# Reading a nanobody interface, one substitution at a time

The surface at stake is a mostly nonpolar face of a nucleotidyltransferase domain-containing protein from Methanomicrobiales, built from helices, neighboring strands and the loops between them. The binder is a nanobody, which meets it with its three variable loops, CDR1 to CDR3. Every structure and every binding outcome here is computed, not measured in a laboratory.

Target sequence: MKEPDSLKSISVLTPSVLQVIIRRIVAATNPDKIILFGSYATGKPDKDSDLDLLVIMHSSEPRHRRAPIINRALAGLLIPKDILVYTPEEIEEWKDVPLAFITQVMKTGVVVYDKKQKVSEPGPV

Starting nanobody: QVQLQESGGGLVQAGGSLRLSCAASGNSRSFLLMGWYRQAPGKERELVASILVTGFTDYADSVKGRFTISRDNAKNTVYLQMNSLKPEDTAVYYCAAAPYLSPDDDEIGEGDYDYWGQGTQVTVSS

Residues are numbered sequentially along each chain. On the target, P15, L18, Q19, I22, R23 and V26 lie on helices, V110 to D114 form a strand, and L13, G43 and P45 sit in loops. On the binder, L32 and L33 (CDR1) and L52 (CDR2) cover P15, L18 and V112. F56 (CDR2) rests among L13, Y40, G43 and P45, while D58 hydrogen-bonds to S16. CDR3 runs along Q19, R23 and the strand. This nanobody is the first working design.

## 1. Positions 100 and 103

Q: How does the variant with Y to F at position 100 and P to N at position 103 stack up against the working design on predicted binding?

A: Behind it, so the working design stays. In CDR3, F100 keeps Y100's predicted contacts with target V111, D114 and Q117. P103 touches I22, R23, V26 and Y113; N103 loses I22 and Y113 but gains hydrogen bonds to R23, through its backbone, and to K118. Polar asparagine may suit this largely nonpolar patch poorly, though the two substitutions are not separated.

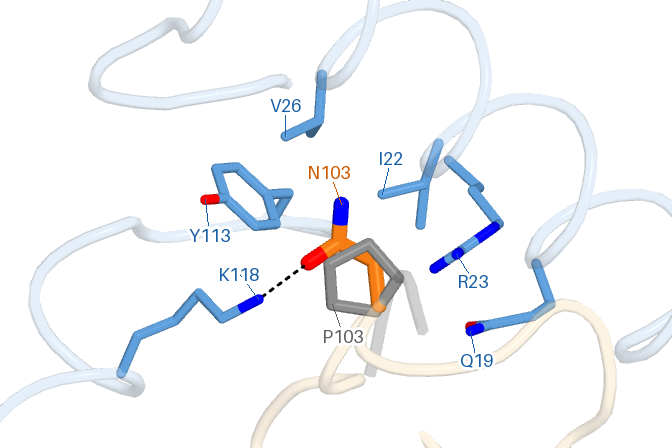
P to N at position 103, with the old side chain gray, the new one orange, and target residues Q19, I22, R23, V26, Y113 and K118 blue. Here and below, any dashes link polar atoms that lie close in one sampled model; some don't hold up in repeat predictions, and the text doesn't count them.

## 2. Position 105

Q: Tighter or looser binding after D to S at position 105?

A: Tighter, the model predicts, and S105 is carried forward. This CDR3 residue hydrogen-bonds to target Q19 through its backbone, and that bond is the same before and after. The substitution removes a negative charge, but the contacts don't show why that should help.

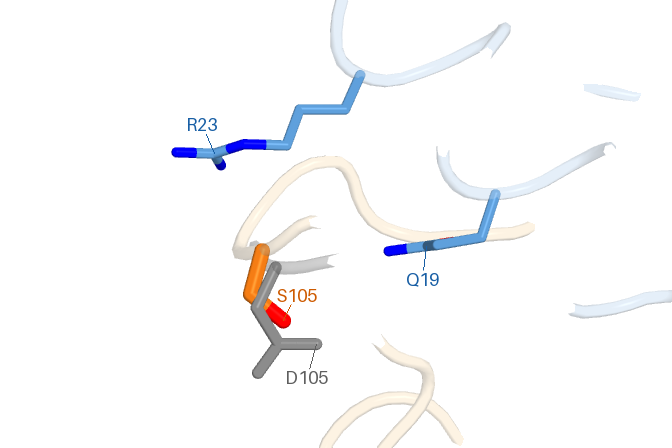
D to S at position 105, near target residues Q19 and R23.

## 3. Positions 52, 54, 104 and 108

Q: Is the combination of L to R at position 52, T to S at 54, D to T at 104 and I to L at 108 likely to strengthen binding?

A: No, it probably weakens it greatly, and the working design is unchanged. Before, L52 sits against target P15 and L18, T54 against A41, and I108 against P15 and Q19, with D104 only grazing Q19 and R23. Afterwards the model finds no placement it trusts, so there are no new contacts to read. A charged arginine in place of L52 is a plausible problem beside nonpolar P15 and L18, but four substitutions share the result.

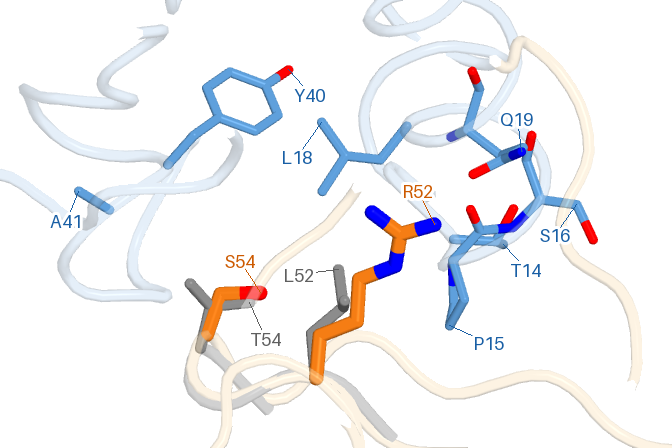
T to S at position 54 and L to R at position 52, laid onto the earlier design's pose, with target residues T14, P15, S16, L18, Q19, Y40 and A41.

## 4. Positions 29, 52, 54 and 105

Q: How does the variant with R to S at position 29, L to H at 52, T to E at 54 and S to G at 105 compare with the working design?

A: Far behind it, by prediction, so none of the four is kept. R29 had only a glancing contact with target Q117, L52 lies on P15 and L18, T54 meets A41, and S105 bonds to Q19 through its backbone. The variant gets no dependable pose. Histidine and glutamate are more polar than the residues they replace, which may suit these nonpolar neighbors badly, but the shares of blame are unknown.

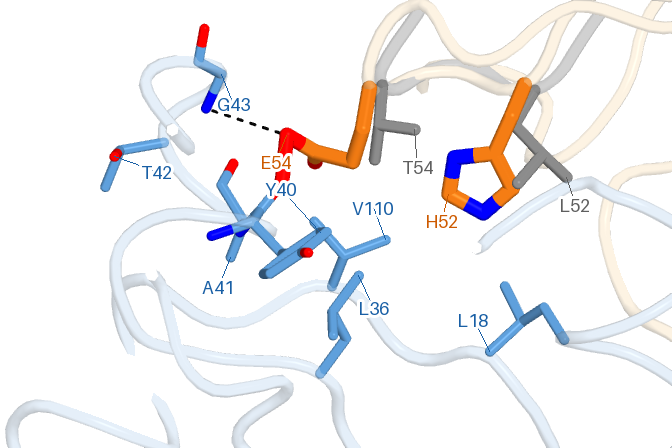
T to E at position 54 and L to H at position 52, with target residues L18, L36, Y40, A41, T42, G43 and V110.

## 5. Positions 98, 100, 103 and 112

Q: Tighter or looser binding after A to M at position 98, Y to N at 100, P to A at 103 and D to S at 112?

A: Tighter, as predicted, and all four substitutions join the working design. Yet the contacts shrink. N100 keeps only target Q117, where Y100 also met V111 and D114. A103 keeps V26 but gives up R23 and Y113. M98, like A98, has no steady contact; S112 loses a faint touch on Q19, and the binder's D106 no longer meets V20. The contacts don't explain the gain, and no single substitution can claim it.

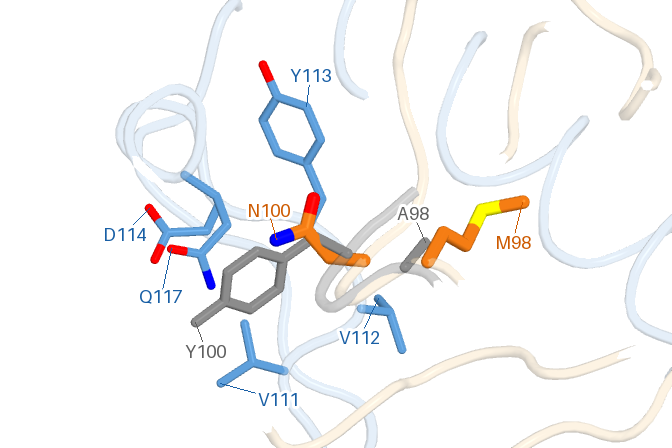
Y to N at position 100 and A to M at position 98, with target residues V111, V112, Y113, D114 and Q117.

## 6. Positions 99 and 100

Q: Is P to R at position 99 with N to T at position 100 likely to strengthen binding?

A: Yes, likely, and both are carried forward. T100 now lies against target V111, V112 and Y113, where N100 met only Q117. R99 merely brushes V111, much as P99 brushed Q117 and S120. Threonine's methyl group may suit the valines better than asparagine's amide does, although R99 arrives at the same time.

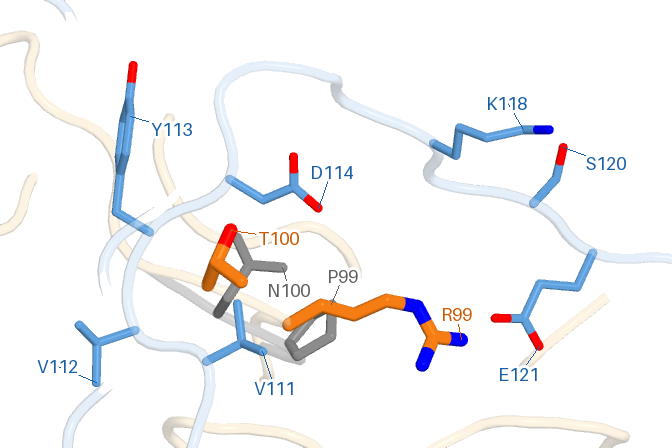
N to T at position 100 and P to R at position 99, with target residues V111, V112, Y113, D114, K118, S120 and E121.

## 7. Position 56

Q: How does the F to I variant at position 56 stack up against the working design?

A: Behind it, according to the prediction, so F56 stays. In CDR2, F56 covers target L13, Y40, G43 and P45; I56 reaches only L13 and T14. The binder's D58 also loses its hydrogen bond to the backbone of S16. With a single substitution the result is easier to read: isoleucine probably lacks the broad aromatic ring needed to cover this pocket.

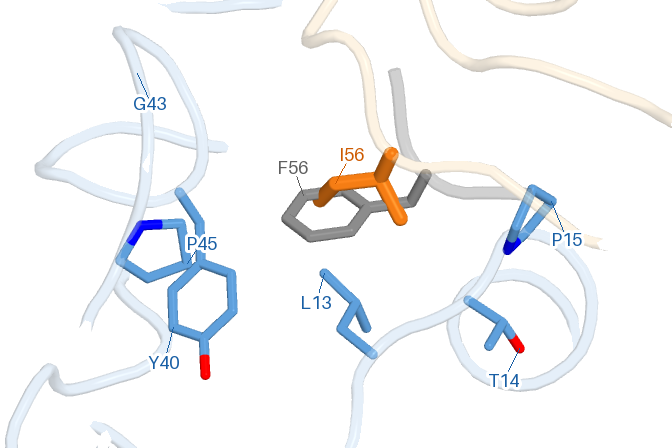
F to I at position 56, with target residues L13, T14, P15, Y40, G43 and P45.

## 8. Positions 56, 100, 105 and 115

Q: Tighter or looser binding after F to E at position 56, T to Y at 100, S to E at 105 and Y to L at 115?

A: Much looser, in the model's estimate, and the working design stands. The whole pose shifts. E56 touches only target V12, while Y100 swaps V112 and Y113 for D114 and Q117, keeping V111. E105's backbone still bonds to Q19 and now R23; position 115 has no steady contact either way. R29 gains hydrogen bonds to the backbones of M106 and G109 and a contact with V111, but L52 loses L18, T54 loses A41 and D58 loses P15. A charged glutamate probably cannot replace F56's nonpolar cover, though the cause is shared.

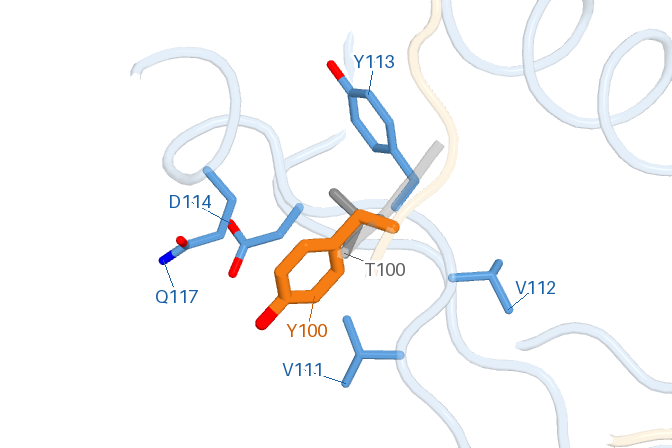
T to Y at position 100, with target residues V111, V112, Y113, D114 and Q117.

## 9. Positions 27, 52, 105 and 115

Q: Is the set N to L at position 27, L to I at 52, S to A at 105 and Y to H at 115 likely to strengthen binding?

A: No, it probably weakens it, and the set is dropped. I52 still meets target P15 but loses L18. A105 keeps the backbone hydrogen bond to Q19, R99 gains Q117, and positions 27 and 115 have no steady contact before or after. Isoleucine's different branching may cost the L18 contact, though that loss is not proven to be the cause.

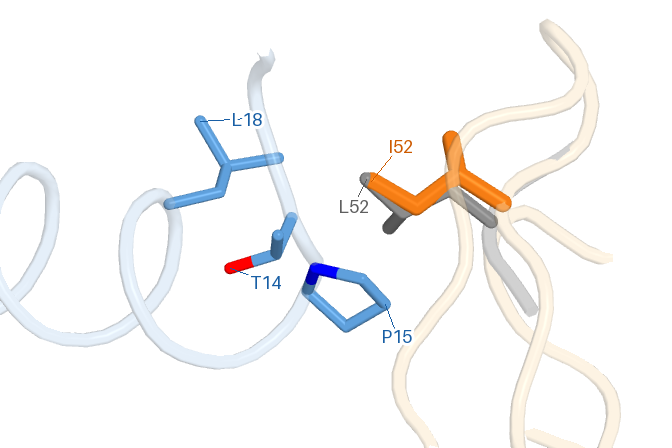
L to I at position 52, with target residues T14, P15 and L18.

## 10. Positions 27, 32, 105 and 106

Q: How does the variant with N to F at position 27, L to I at 32, S to L at 105 and D to N at 106 fare against the working design?

A: Behind it, the model suggests, so nothing changes. I32 holds L32's contact with target V112, and F27 finds no steady partner. L105 loses the backbone bond to Q19 and only grazes R23, while N106 drops faint contacts with S16, Q19, V20 and R23. Elsewhere, V53 loses V110 and T100 loses V111 and V112; L47 and D58 gain M1, and L101 gains V112. Losing D106's negative charge near positive R23 may contribute, but the four are not separated.

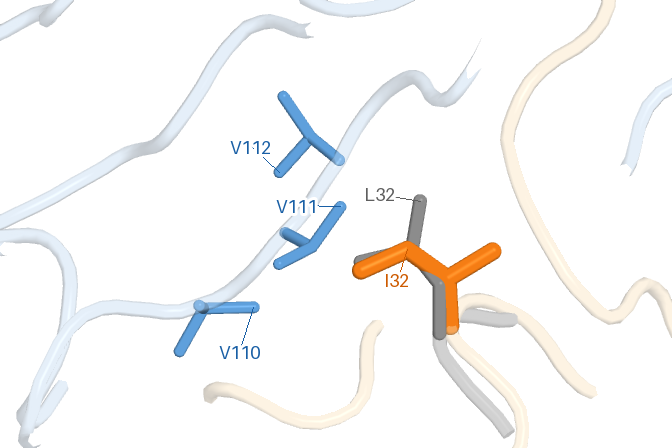
L to I at position 32, with target residues V110, V111 and V112.

## 11. Positions 28, 29, 53 and 56

Q: Tighter or looser binding after S to N at position 28, R to S at 29, V to A at 53 and F to V at 56?

A: Much looser, by prediction, and the working design is kept. A53 loses V53's contact with target V110, and V56 holds only L13, giving up Y40, G43 and P45. D58 loses its bond to the backbone of S16, while R99 gains Q117. Positions 28 and 29 have no steady contact before or after. The smaller side chains at 53 and 56 probably leave nonpolar surface uncovered.

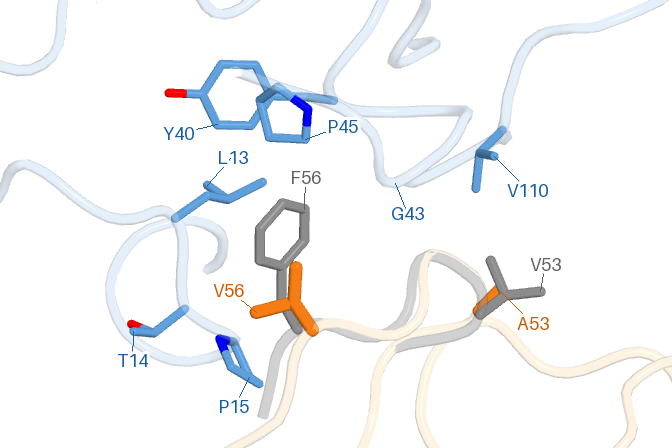
F to V at position 56 and V to A at position 53, with target residues L13, T14, P15, Y40, G43, P45 and V110.

## 12. Positions 28 and 99

Q: Is S to K at position 28 with R to H at position 99 likely to strengthen binding?

A: No, it is probably neutral, and neither substitution is adopted. K28, like S28, has no steady contact. H99 lightly touches target V111, as R99 does, and adds an equally light touch on Q117. So little changes at the interface that a level result is unsurprising.

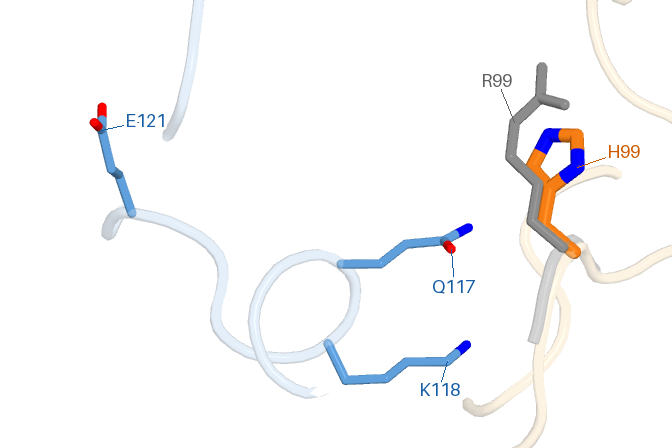
R to H at position 99, with target residues Q117, K118 and E121.

## 13. Positions 28 and 32

Q: How does the variant with S to D at position 28 and L to Y at position 32 stack up against the working design?

A: Far behind it, in the prediction, so L32 and S28 remain. L32 sits against target V112, and S28 has no steady partner. The model offers no trustworthy pose for the variant. Tyrosine is bulkier than leucine and carries a polar hydroxyl, which may not fit beside V112, but D28's added charge cannot be ruled out.

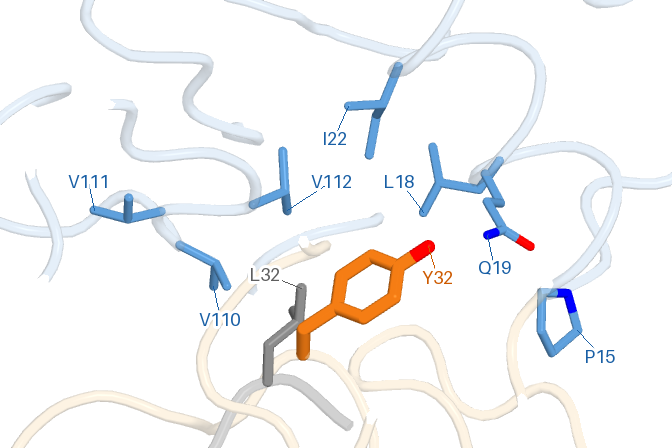
L to Y at position 32, with target residues P15, L18, Q19, I22, V110, V111 and V112.

## 14. Positions 52 and 115

Q: Tighter or looser binding after L to Y at position 52 and Y to F at position 115?

A: Much looser, the model expects, and both are set aside. Y52 still touches target P15 and L18, and position 115 stays without steady contact, but the pose shifts around them. L32 loses V112, L33 loses P15 and T54 loses A41. R29 gains V111 and hydrogen bonds to the backbones of M106 and G109. Tyrosine's extra bulk may push the neighboring loops out of place.

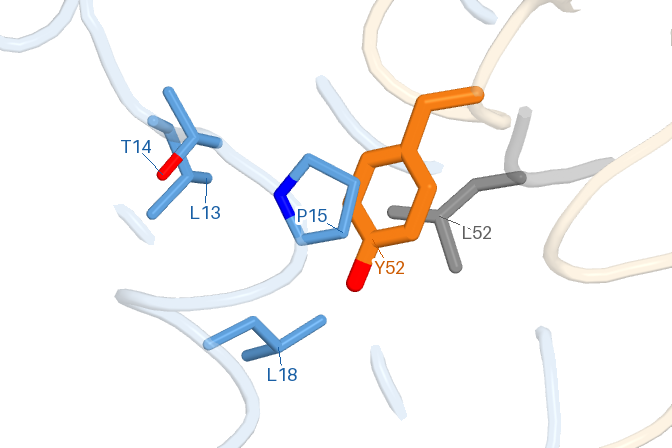
L to Y at position 52, with target residues L13, T14, P15 and L18.

## 15. Position 99

Q: Is R to W at position 99 likely to strengthen binding?

A: No, probably neutral, and R99 stays. W99 rests on target E121, where R99 only brushes V111. R29 gains a hydrogen bond to Q117, while A103 loses Y113. These gains and losses may roughly offset each other.

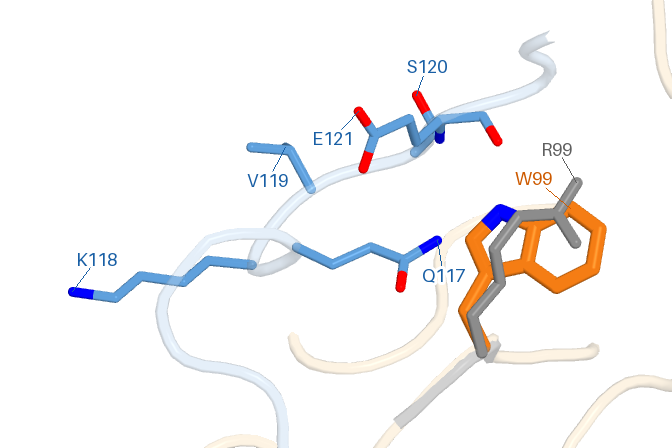
R to W at position 99, with target residues Q117, K118, V119, S120 and E121.

## 16. Positions 27, 54, 58 and 115

Q: How does the variant with N to V at position 27, T to I at 54, D to S at 58 and Y to L at 115 compare with the working design?

A: Behind it, as modelled, so the working design holds. I54 keeps target A41 and adds L36, but S58 keeps only P15, losing both of D58's hydrogen bonds to S16. F56 also loses G43 and P45. Positions 27 and 115 have no steady contact either way. Serine's shorter, uncharged side chain probably cannot replace aspartate here, though the substitutions come together.

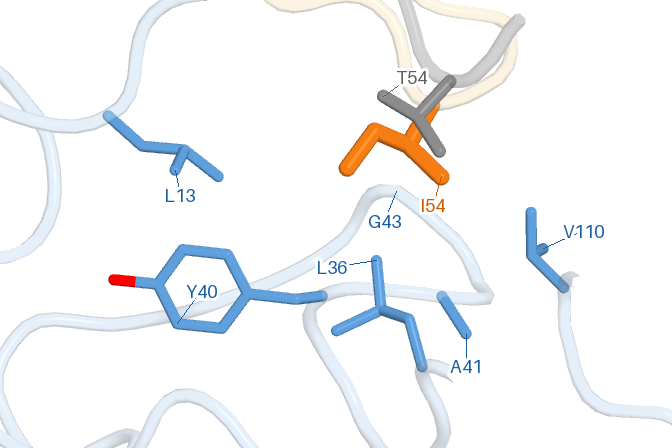
T to I at position 54, with target residues L13, L36, Y40, A41, G43 and V110.

## The final design

The best design overall is the one completed by R99 and T100. It differs from the start by M98, R99, T100, A103, S105 and S112, and is predicted to bind far better.

Final nanobody: QVQLQESGGGLVQAGGSLRLSCAASGNSRSFLLMGWYRQAPGKERELVASILVTGFTDYADSVKGRFTISRDNAKNTVYLQMNSLKPEDTAVYYCAAMRTLSADSDEIGEGSYDYWGQGTQVTVSS

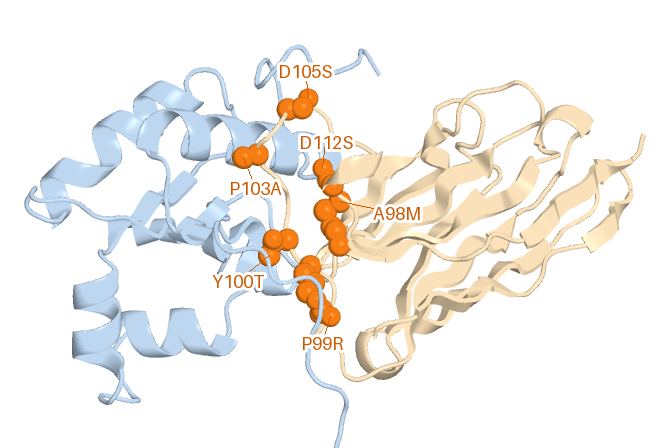
The whole final complex, with the target pale blue, the binder pale orange, and the side chains that differ from the start as orange spheres.

## What this target wants from a binder

The predictions favor a nonpolar core with a few well-placed polar contacts. Phenylalanine at 56 has the clearest support: isoleucine alone is worse, and valine and glutamate both appear in far weaker variants. Leucine at 52 suits P15 and L18; arginine, histidine, isoleucine and tyrosine all come with losses, though never alone. Leucine at 32 and valine at 53 also look worth keeping, with similar doubt.

At 54, threonine is the safe choice, since serine, glutamate and isoleucine all arrive in losing sets. Aspartate at 58 is favored for its hydrogen bonds to S16, and aspartate at 106 may help near R23.

In CDR3, threonine at 100 and alanine at 103 belong to improving sets. Serine at 105 beats aspartate on its own, while its backbone bond to Q19 survives several side chains, so that bond alone does not secure a good result. Position 99 is tolerant: tryptophan alone is neutral, as is histidine alongside K28.

What to avoid, on this evidence, is charge at 52, 54 or 56, undersized side chains at 53 and 56, and tyrosine at 32 or 52. Most of these cautions rest on combined substitutions, so they are best treated as leads to test one at a time.